# A minibinder for an ArsR family regulator

A tryptophan, with its broad, flat indole ring, sits in one of the target's helices, close in sequence to greasy valines and acidic glutamates. That target is an ArsR family transcriptional regulator from Halomicrobium, possibly a single domain of it, and we began with a 69-residue helical minibinder.

The target: MATQDRGERPNGFGDELERRRFVLHETRLDVLHQILAQPDGVLSVEELLYRNPDETEANLRYHVDELVDRGIVEKIPVPRAKSVDDPPTTFYAVTGEGIALLRAVSMYEEAAVWRSVYEQMERTDRIEAIENLETRPDVDYESRGATAQD

The starting binder: MTEEERAEARYDELAEIAAEEARELGLDVEPGSPQGRRLKRMALRVDRLPFSEEQKAEHRQVLIEELRR

Modelled complex:
Amino acid sequence: MATQDRGERPNGFGDELERRRFVLHETRLDVLHQILAQPDGVLSVEELLYRNPDETEANLRYHVDELVDRGIVEKIPVPRAKSVDDPPTTFYAVTGEGIALLRAVSMYEEAAVWRSVYEQMERTDRIEAIENLETRPDVDYESRGATAQD
Amino acid sequence: MTEEERAEARYDELAEIAAEEARELGLDVEPGSPQGRRLKRMALRVDRLPFSEEQKAEHRQVLIEELRR
Repeated sequence: MATQDRGERPNGFGDELERRRFVLHETRLDVLHQILAQPDGVLSVEELLYRNPDETEANLRYHVDELVDRGIVEKIPVPRAKSVDDPPTTFYAVTGEGIALLRAVSMYEEAAVWRSVYEQMERTDRIEAIENLETRPDVDYESRGATAQD
Repeated sequence: MTEEERAEARYDELAEIAAEEARELGLDVEPGSPQGRRLKRMALRVDRLPFSEEQKAEHRQVLIEELRR
């Protein structure tokens, strides 16, 4: 009984359940699917806000920061682009650990279904300009998670 | 009625629409099941995007057909 009170390293069954519950939060799952759905595999906070119009900026940033703190999402800083006024300088990508966790809860494959929905989403001129910044990273998720499934 | 109750009523309305659309496409999804919750989440996510009502319905049909997988 007492062996599970405290001081335990996070290697047990309960720790895995907590991680799965964490990524199944509706807003965090939406963010992960939106990032994975992008052809170049990244989104800025402004692009995420556009995809989540019911979310406040503060709440969205909170969830993104929580994903980064847990190693599920990574920040990718980029040089300031000159072609757009006040451009994003940080993009977010899903890590290999994040992909593995989505697979563990059977939510990874759904991201591909969402790709066509988000591709058909209407863009403002500003959002289109951000999507075409030369400074954007390009992340290949197959290299990050294709072998981890085995 | 509070704002939370209005939002819940909208959510329930969308879930009912999506469930009927699924039945029309031959997919009988139990409302409380994991697939039923997935259908409701997908419908809500589509509804939040800047689409016309016609486009939202088209996207729901595509997503429902993917549930058949």

Every structure here was computed, and each effect on binding comes from calculation rather than experiment. A script chose the mutations, always in the binder, and each round was compared with the current lead, the best design up to then.

## Round 1: Arg41 to Pro, His59 to Ile

Arg41 to Pro with His59 to Ile seemed unfavorable to predicted binding. Neither the start nor the variant could be placed reliably on the target, so we had no contacts to compare. Proline tends to disrupt helices and may have strained the binder's second, though Ile59 in the third could also have contributed.

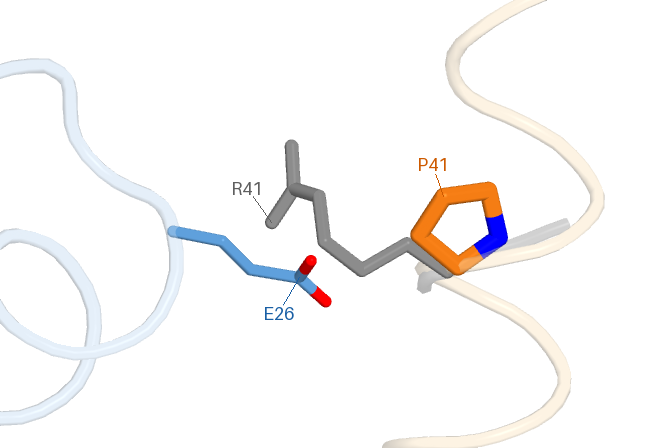
Arg41 to Pro near target Glu26, with the old binder laid onto the new pose, the old side chain gray, the new one orange and target residues blue. Only one of the repeated predictions is pictured each time, with dashes for its possible hydrogen bonds; only those that persist from model to model count as bonds in the text.

## Round 2: Phe51 to Trp

Upon mutating Phe51 to Trp, the complex was predicted to form less readily. The larger ring may have suited this loop position poorly, but with both poses uncertain, that remained a guess.

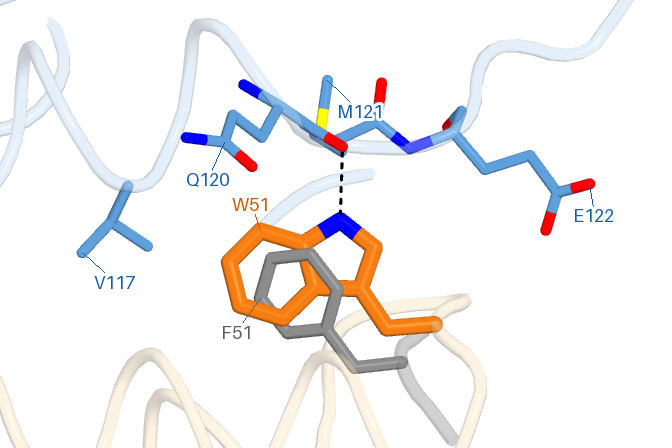
Phe51 to Trp, with target Val117, Gln120, Met121 and Glu122.

## Round 3: Leu44 to Phe, His59 to Arg

Scoring placed Leu44 to Phe with His59 to Arg below the current lead. The pair added bulk to the second helix and positive charge to the third. Again there was no dependable pose to explain the result, and we kept the starting design.

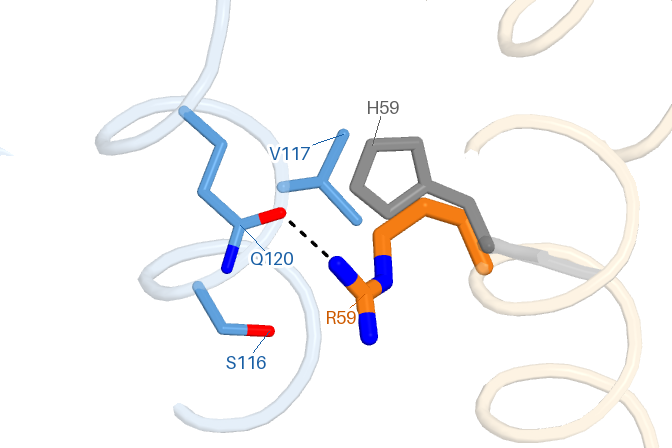
His59 to Arg, with target Ser116, Val117 and Gln120.

## Round 4: Leu63 to Met

For Leu63 to Met, the model expected binding to rise. A credible pose appeared, with Met63 in the third helix resting against the target's Val113 and Trp114, the tryptophan we began with. Methionine is unbranched and flexible, which may have let it fit this nonpolar surface better than leucine. This variant became the current lead.

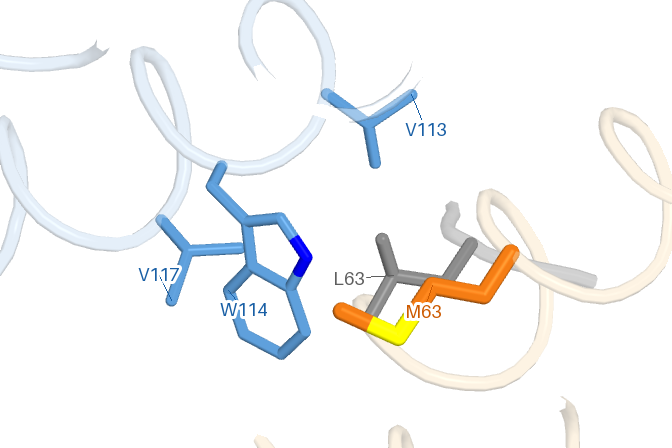
Leu63 to Met, with target Val113, Trp114 and Val117.

## Round 5: Arg45 to Ile, Phe51 to Val

With Arg45 to Ile and Phe51 to Val, predicted affinity declined. Arg45, in the second helix, had formed a salt bridge with the target's Asp30 and lain against its Trp114, while Phe51 had covered target Val117, Gln120 and Met121. The variant gave up both a charge and a ring, and either loss could explain why its pose became uncertain.

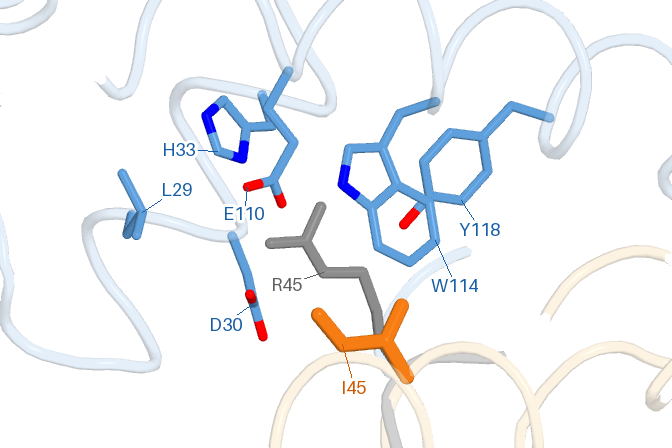
Arg45 to Ile near target Asp30 and Trp114, with the variant laid onto the earlier design's pose.

## Round 6: Arg41 to Tyr, Arg45 to Gln

Arg41 to Tyr with Arg45 to Gln left computed binding far weaker than the current lead's. Arg41 had touched the target's Glu26 and formed salt bridges with its Asp30 and Glu110. Both replacements were neutral, so that acidic patch presumably lost much of its counter-charge, and no reliable pose remained.

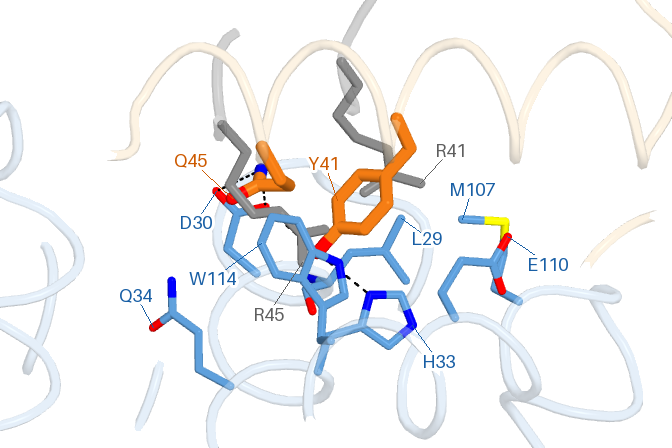
Arg41 to Tyr and Arg45 to Gln, with target residues including Asp30, Glu110 and Trp114.

## Round 7: Glu66 to Asp

Glu66 to Asp appeared to work against binding in the model. Glu66, in the third helix, had leaned on the target's Val113, and the variant could not be docked with confidence. Aspartate kept the charge but was a carbon shorter, so reach may have mattered, as may its weaker taste for helices.

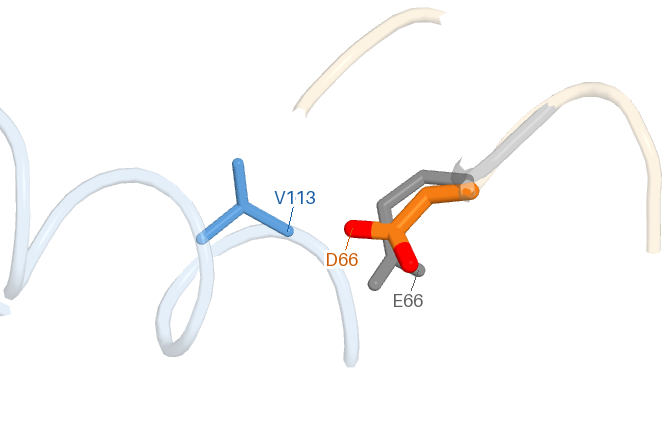
Glu66 to Asp near target Val113, with the variant laid onto the earlier design's pose.

## Round 8: Arg37 to Leu

After Arg37 to Leu, the modelled complex formed less readily. Arg37, in the second helix, had made no consistent contact with the target, yet the pose became doubtful without it. The contacts did not explain this one.

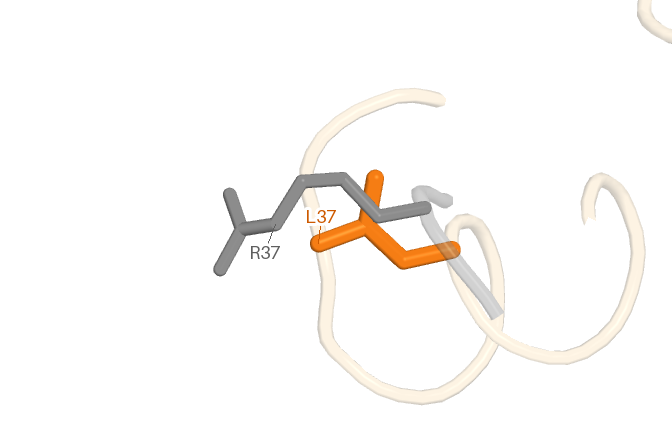
Arg37 to Leu, with no target residue close enough to be drawn.

## Round 9: Arg38 to Leu, Arg45 to Gln

The calculation ranked Arg38 to Leu with Arg45 to Gln beneath the current lead. Along the second helix, Arg38 had paired with the target's Glu110, and Arg45 with its Asp30. Neither replacement could form a salt bridge, which probably accounted for the unsettled pose.

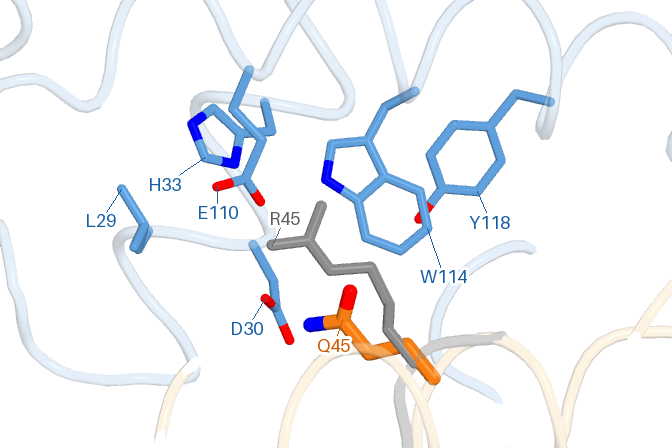
Arg45 to Gln near target Asp30, Glu110 and Trp114, with the variant laid onto the earlier design's pose.

## Round 10: Arg41 to Tyr, Arg45 to Lys

For Arg41 to Tyr with Arg45 to Lys, the model expected binding to fall steeply. Both arginines had engaged the target's Asp30, and the variant had no trustworthy pose. Keeping a positive charge at 45 did not rescue the design, although with Tyr41 present we could not judge lysine itself.

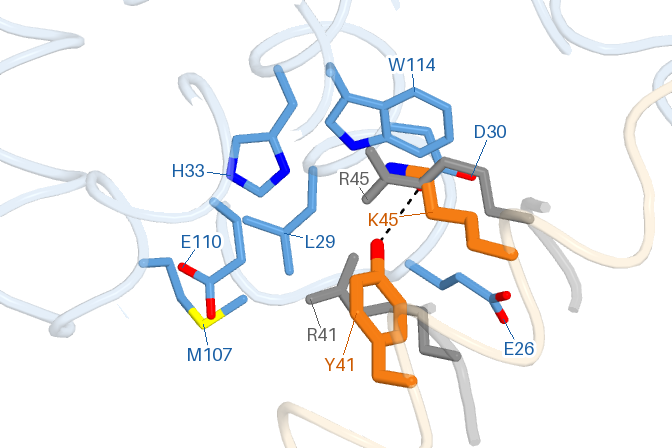
Arg41 to Tyr and Arg45 to Lys, with target residues including Glu26, Asp30, Glu110 and Trp114.

## Round 11: Arg41 to Gln, His59 to Asp

With Arg41 to Gln and His59 to Asp, predicted affinity dropped sharply. Glutamine could not reproduce the salt bridges to the target's Asp30 and Glu110, and aspartate put a negative charge where a ring had met its Val117. Either may have undermined the pose, which was no longer reliable.

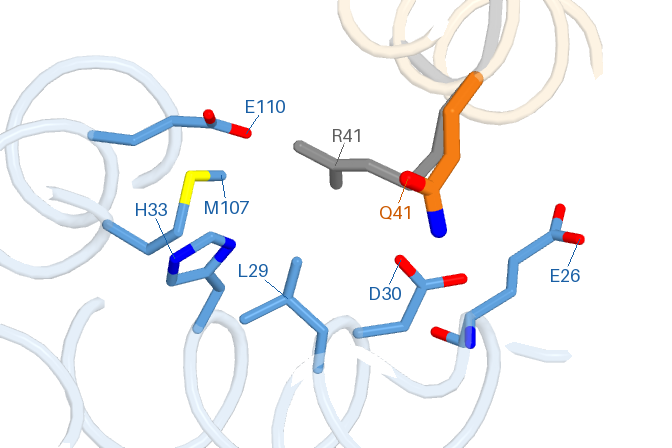
Arg41 to Gln near target Glu26, Asp30 and Glu110, with the variant laid onto the earlier design's pose.

## Round 12: Met42 to Gln, Phe51 to Tyr

Met42 to Gln with Phe51 to Tyr made modelled binding much worse than the current lead's. Met42, in the second helix, had rested on the target's Glu110 and Trp114, and Phe51 on the patch around its Val117. Both mutations brought polar groups into largely greasy contacts, a plausible reason why no firm pose emerged.

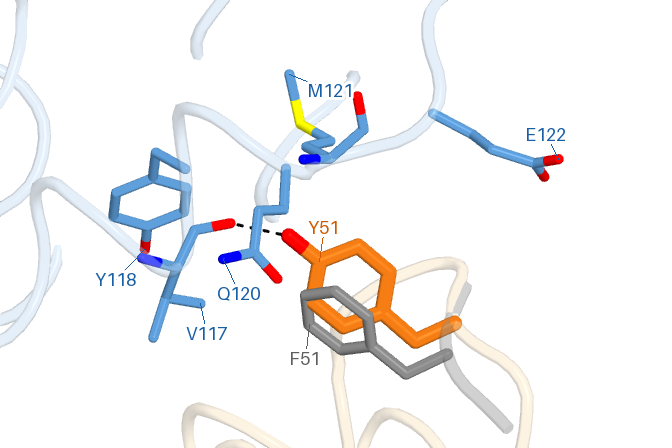
Phe51 to Tyr, with target residues including Val117, Gln120 and Met121.

## Round 13: Arg45 to Gln, His59 to Phe

Arg45 to Gln together with His59 to Phe seemed detrimental to predicted binding, and the pose turned uncertain. Phenylalanine looked a reasonable neighbor for the target's Val117, which His59 had touched, but glutamine forfeited the salt bridge to its Asp30. We could not separate the effects, and the current lead still carried only the mutation at 63.

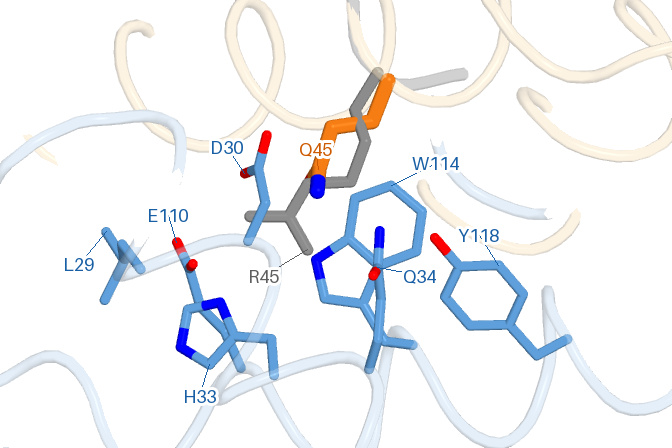
Arg45 to Gln, with target residues including Asp30, His33 and Trp114.

## Round 14: Gln35 to Lys, Val62 to Lys

Upon Gln35 to Lys and Val62 to Lys, the complex was predicted to form far more readily. Position 35, in the second helix, had no lasting target contact before or after. In the third helix, Val62 had grazed the target's Val113, whereas Lys62 brushed its Ser116 and Gln120. Elsewhere, binder Arg48 gained a salt bridge to target Glu26, which binder Arg41 stopped touching.

Such modest changes did not fully explain the gain, though added positive charge may have suited this acidic target. Both lysines went into the current lead.

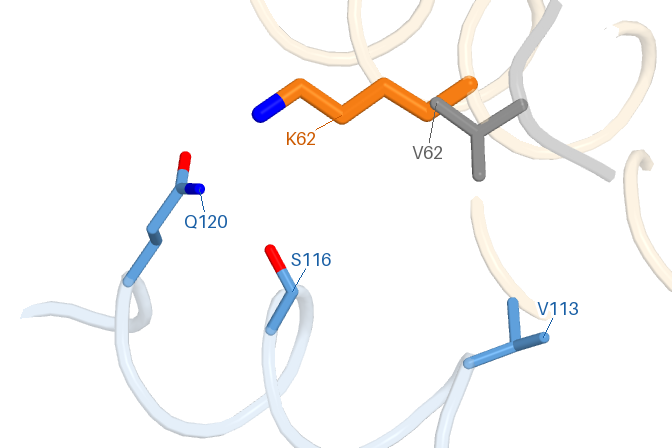
Val62 to Lys, with target Val113, Ser116 and Gln120.

## Round 15: Arg41 to Tyr

Scoring put Arg41 to Tyr, alone this time, far below the current lead. Arg41 had lain against the target's Met107 and formed a salt bridge with its Glu110. Tyr41 touched target Glu26, Leu29 and Met107 and hydrogen-bonded to Asp30, but the salt bridge was gone. Extra contact apparently could not make up for the charge, consistent with every earlier replacement here.

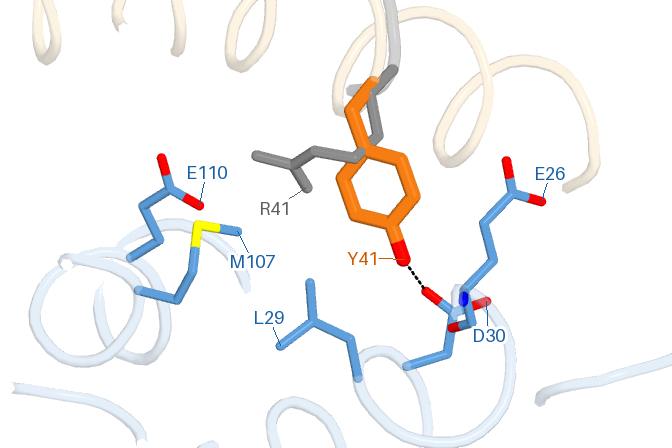
Arg41 to Tyr, with target Glu26, Leu29, Asp30, Met107 and Glu110.

## Round 16: Arg38 to Lys, Arg45 to His

For Arg38 to Lys with Arg45 to His, the model anticipated a large fall in binding and offered no secure pose. Arg38 had paired with the target's Glu110, while Arg45 had paired with its Asp30, hydrogen-bonded to its His33 and lain on its Trp114. Lysine lacks arginine's flat guanidinium group, and histidine is shorter and mostly neutral, so either could have disturbed this network.

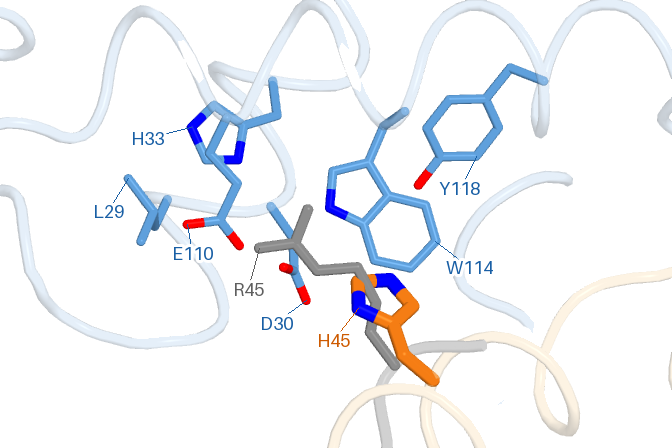
Arg45 to His, with target residues including Asp30, His33 and Trp114.

## Round 17: Arg38 to Gln, Met42 to Lys

With Arg38 to Gln and Met42 to Lys, computed affinity declined steeply. The pair removed a salt bridge to the target's Glu110 and put a charge where methionine had covered its Trp114. The pose became unreliable, suggesting that a positive charge one helical turn along was no substitute for the original arrangement.

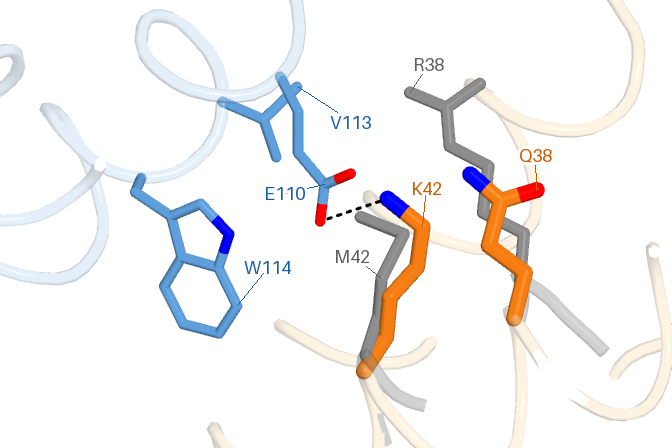
Arg38 to Gln and Met42 to Lys, with target Glu110, Val113 and Trp114.

## Round 18: Met42 to Phe, His59 to Phe

Met42 to Phe with His59 to Phe improved predicted binding over the current lead. Met42 had touched the target's Glu110 and Trp114, whereas Phe42 spread across its Val113, Trp114 and Val117. Phe59 kept histidine's contacts with target Val117 and Gln120. Meanwhile, binder Met63 traded target Trp114 for Glu110, and binder Arg41 reached target Leu29 and regained its salt bridge to Asp30.

The rings probably covered the hydrophobic patch more fully, though neither could be credited alone. Both were carried forward.

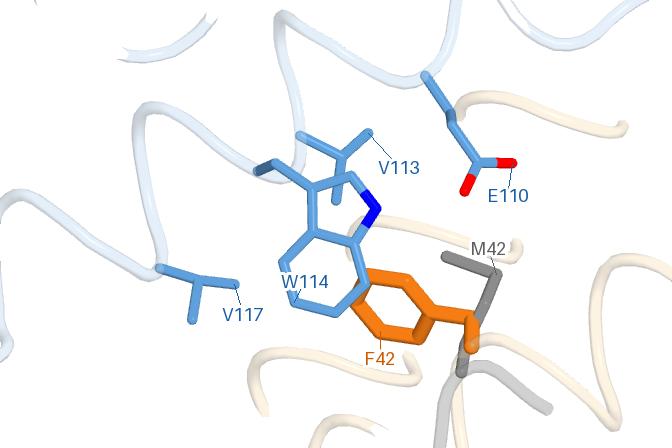
Met42 to Phe, with target Glu110, Val113, Trp114 and Val117.

## Round 19: Leu44 to Val, Lys62 to Leu

Leu44 to Val with Lys62 to Leu appeared favorable to binding in the model. Position 44 stayed without any regular target contact. Lys62 had skimmed the target's Val113, Ser116 and Gln120, and Leu62 skimmed only Val113 and Ser116. The contacts offered little explanation, but a charge at 62 was apparently dispensable. We kept both mutations.

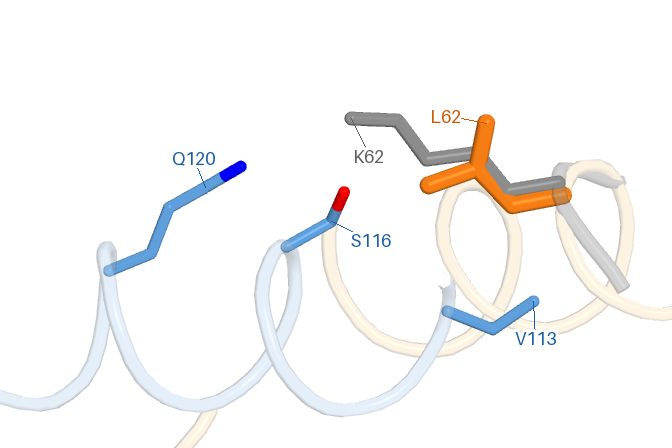
Lys62 to Leu, with target Val113, Ser116 and Gln120.

## What this target wants from a binder

That round gave the best design overall, with a confidently modelled interface and predicted binding far above the start. It differed from the start by Lys35, Phe42, Val44, Phe59, Leu62 and Met63.

The final binder: MTEEERAEARYDELAEIAAEEARELGLDVEPGSPKGRRLKRFAVRVDRLPFSEEQKAEFRQLMIEELRR

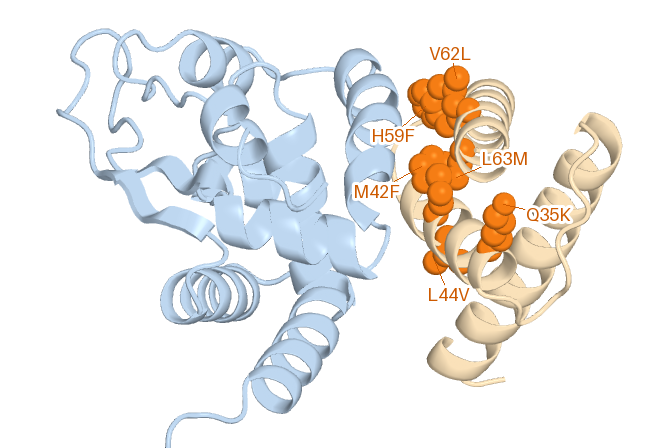
The whole final complex, with the target pale blue, the binder pale orange and the side chains that differ from the start as orange spheres.

The predictions favored arginines along one face of the binder's second helix. Arg38 paired with the target's Glu110, Arg41 with its Asp30 and Glu110, and Arg45 with its Asp30. Arg45 also lay on target Trp114 and hydrogen-bonded to target Asn52 and the backbone of target Arg51. The evidence was clearest for binder Arg41, since the other two were never mutated alone.

Beside those charges, the predictions favored nonpolar cover for the target helix running from Val113 to Met121. Binder Phe42 and Val46 met target Trp114, binder Met63 met target Val113, and binder Phe51 and Phe59 shared target Val117 and Gln120. The binder's Leu49 and Pro50 extended the cover to target Tyr118 and Met121, while its Glu66 rested against target Glu109 and Val113.

On this computed evidence, a designer should avoid replacing those arginines or Arg37, shortening Glu66, putting polar side chains at 42, or swapping out Phe51, bearing in mind that several of these were tested only in pairs. The modelled target preferred arginines at its acids and well-fitted hydrophobic side chains around its tryptophan.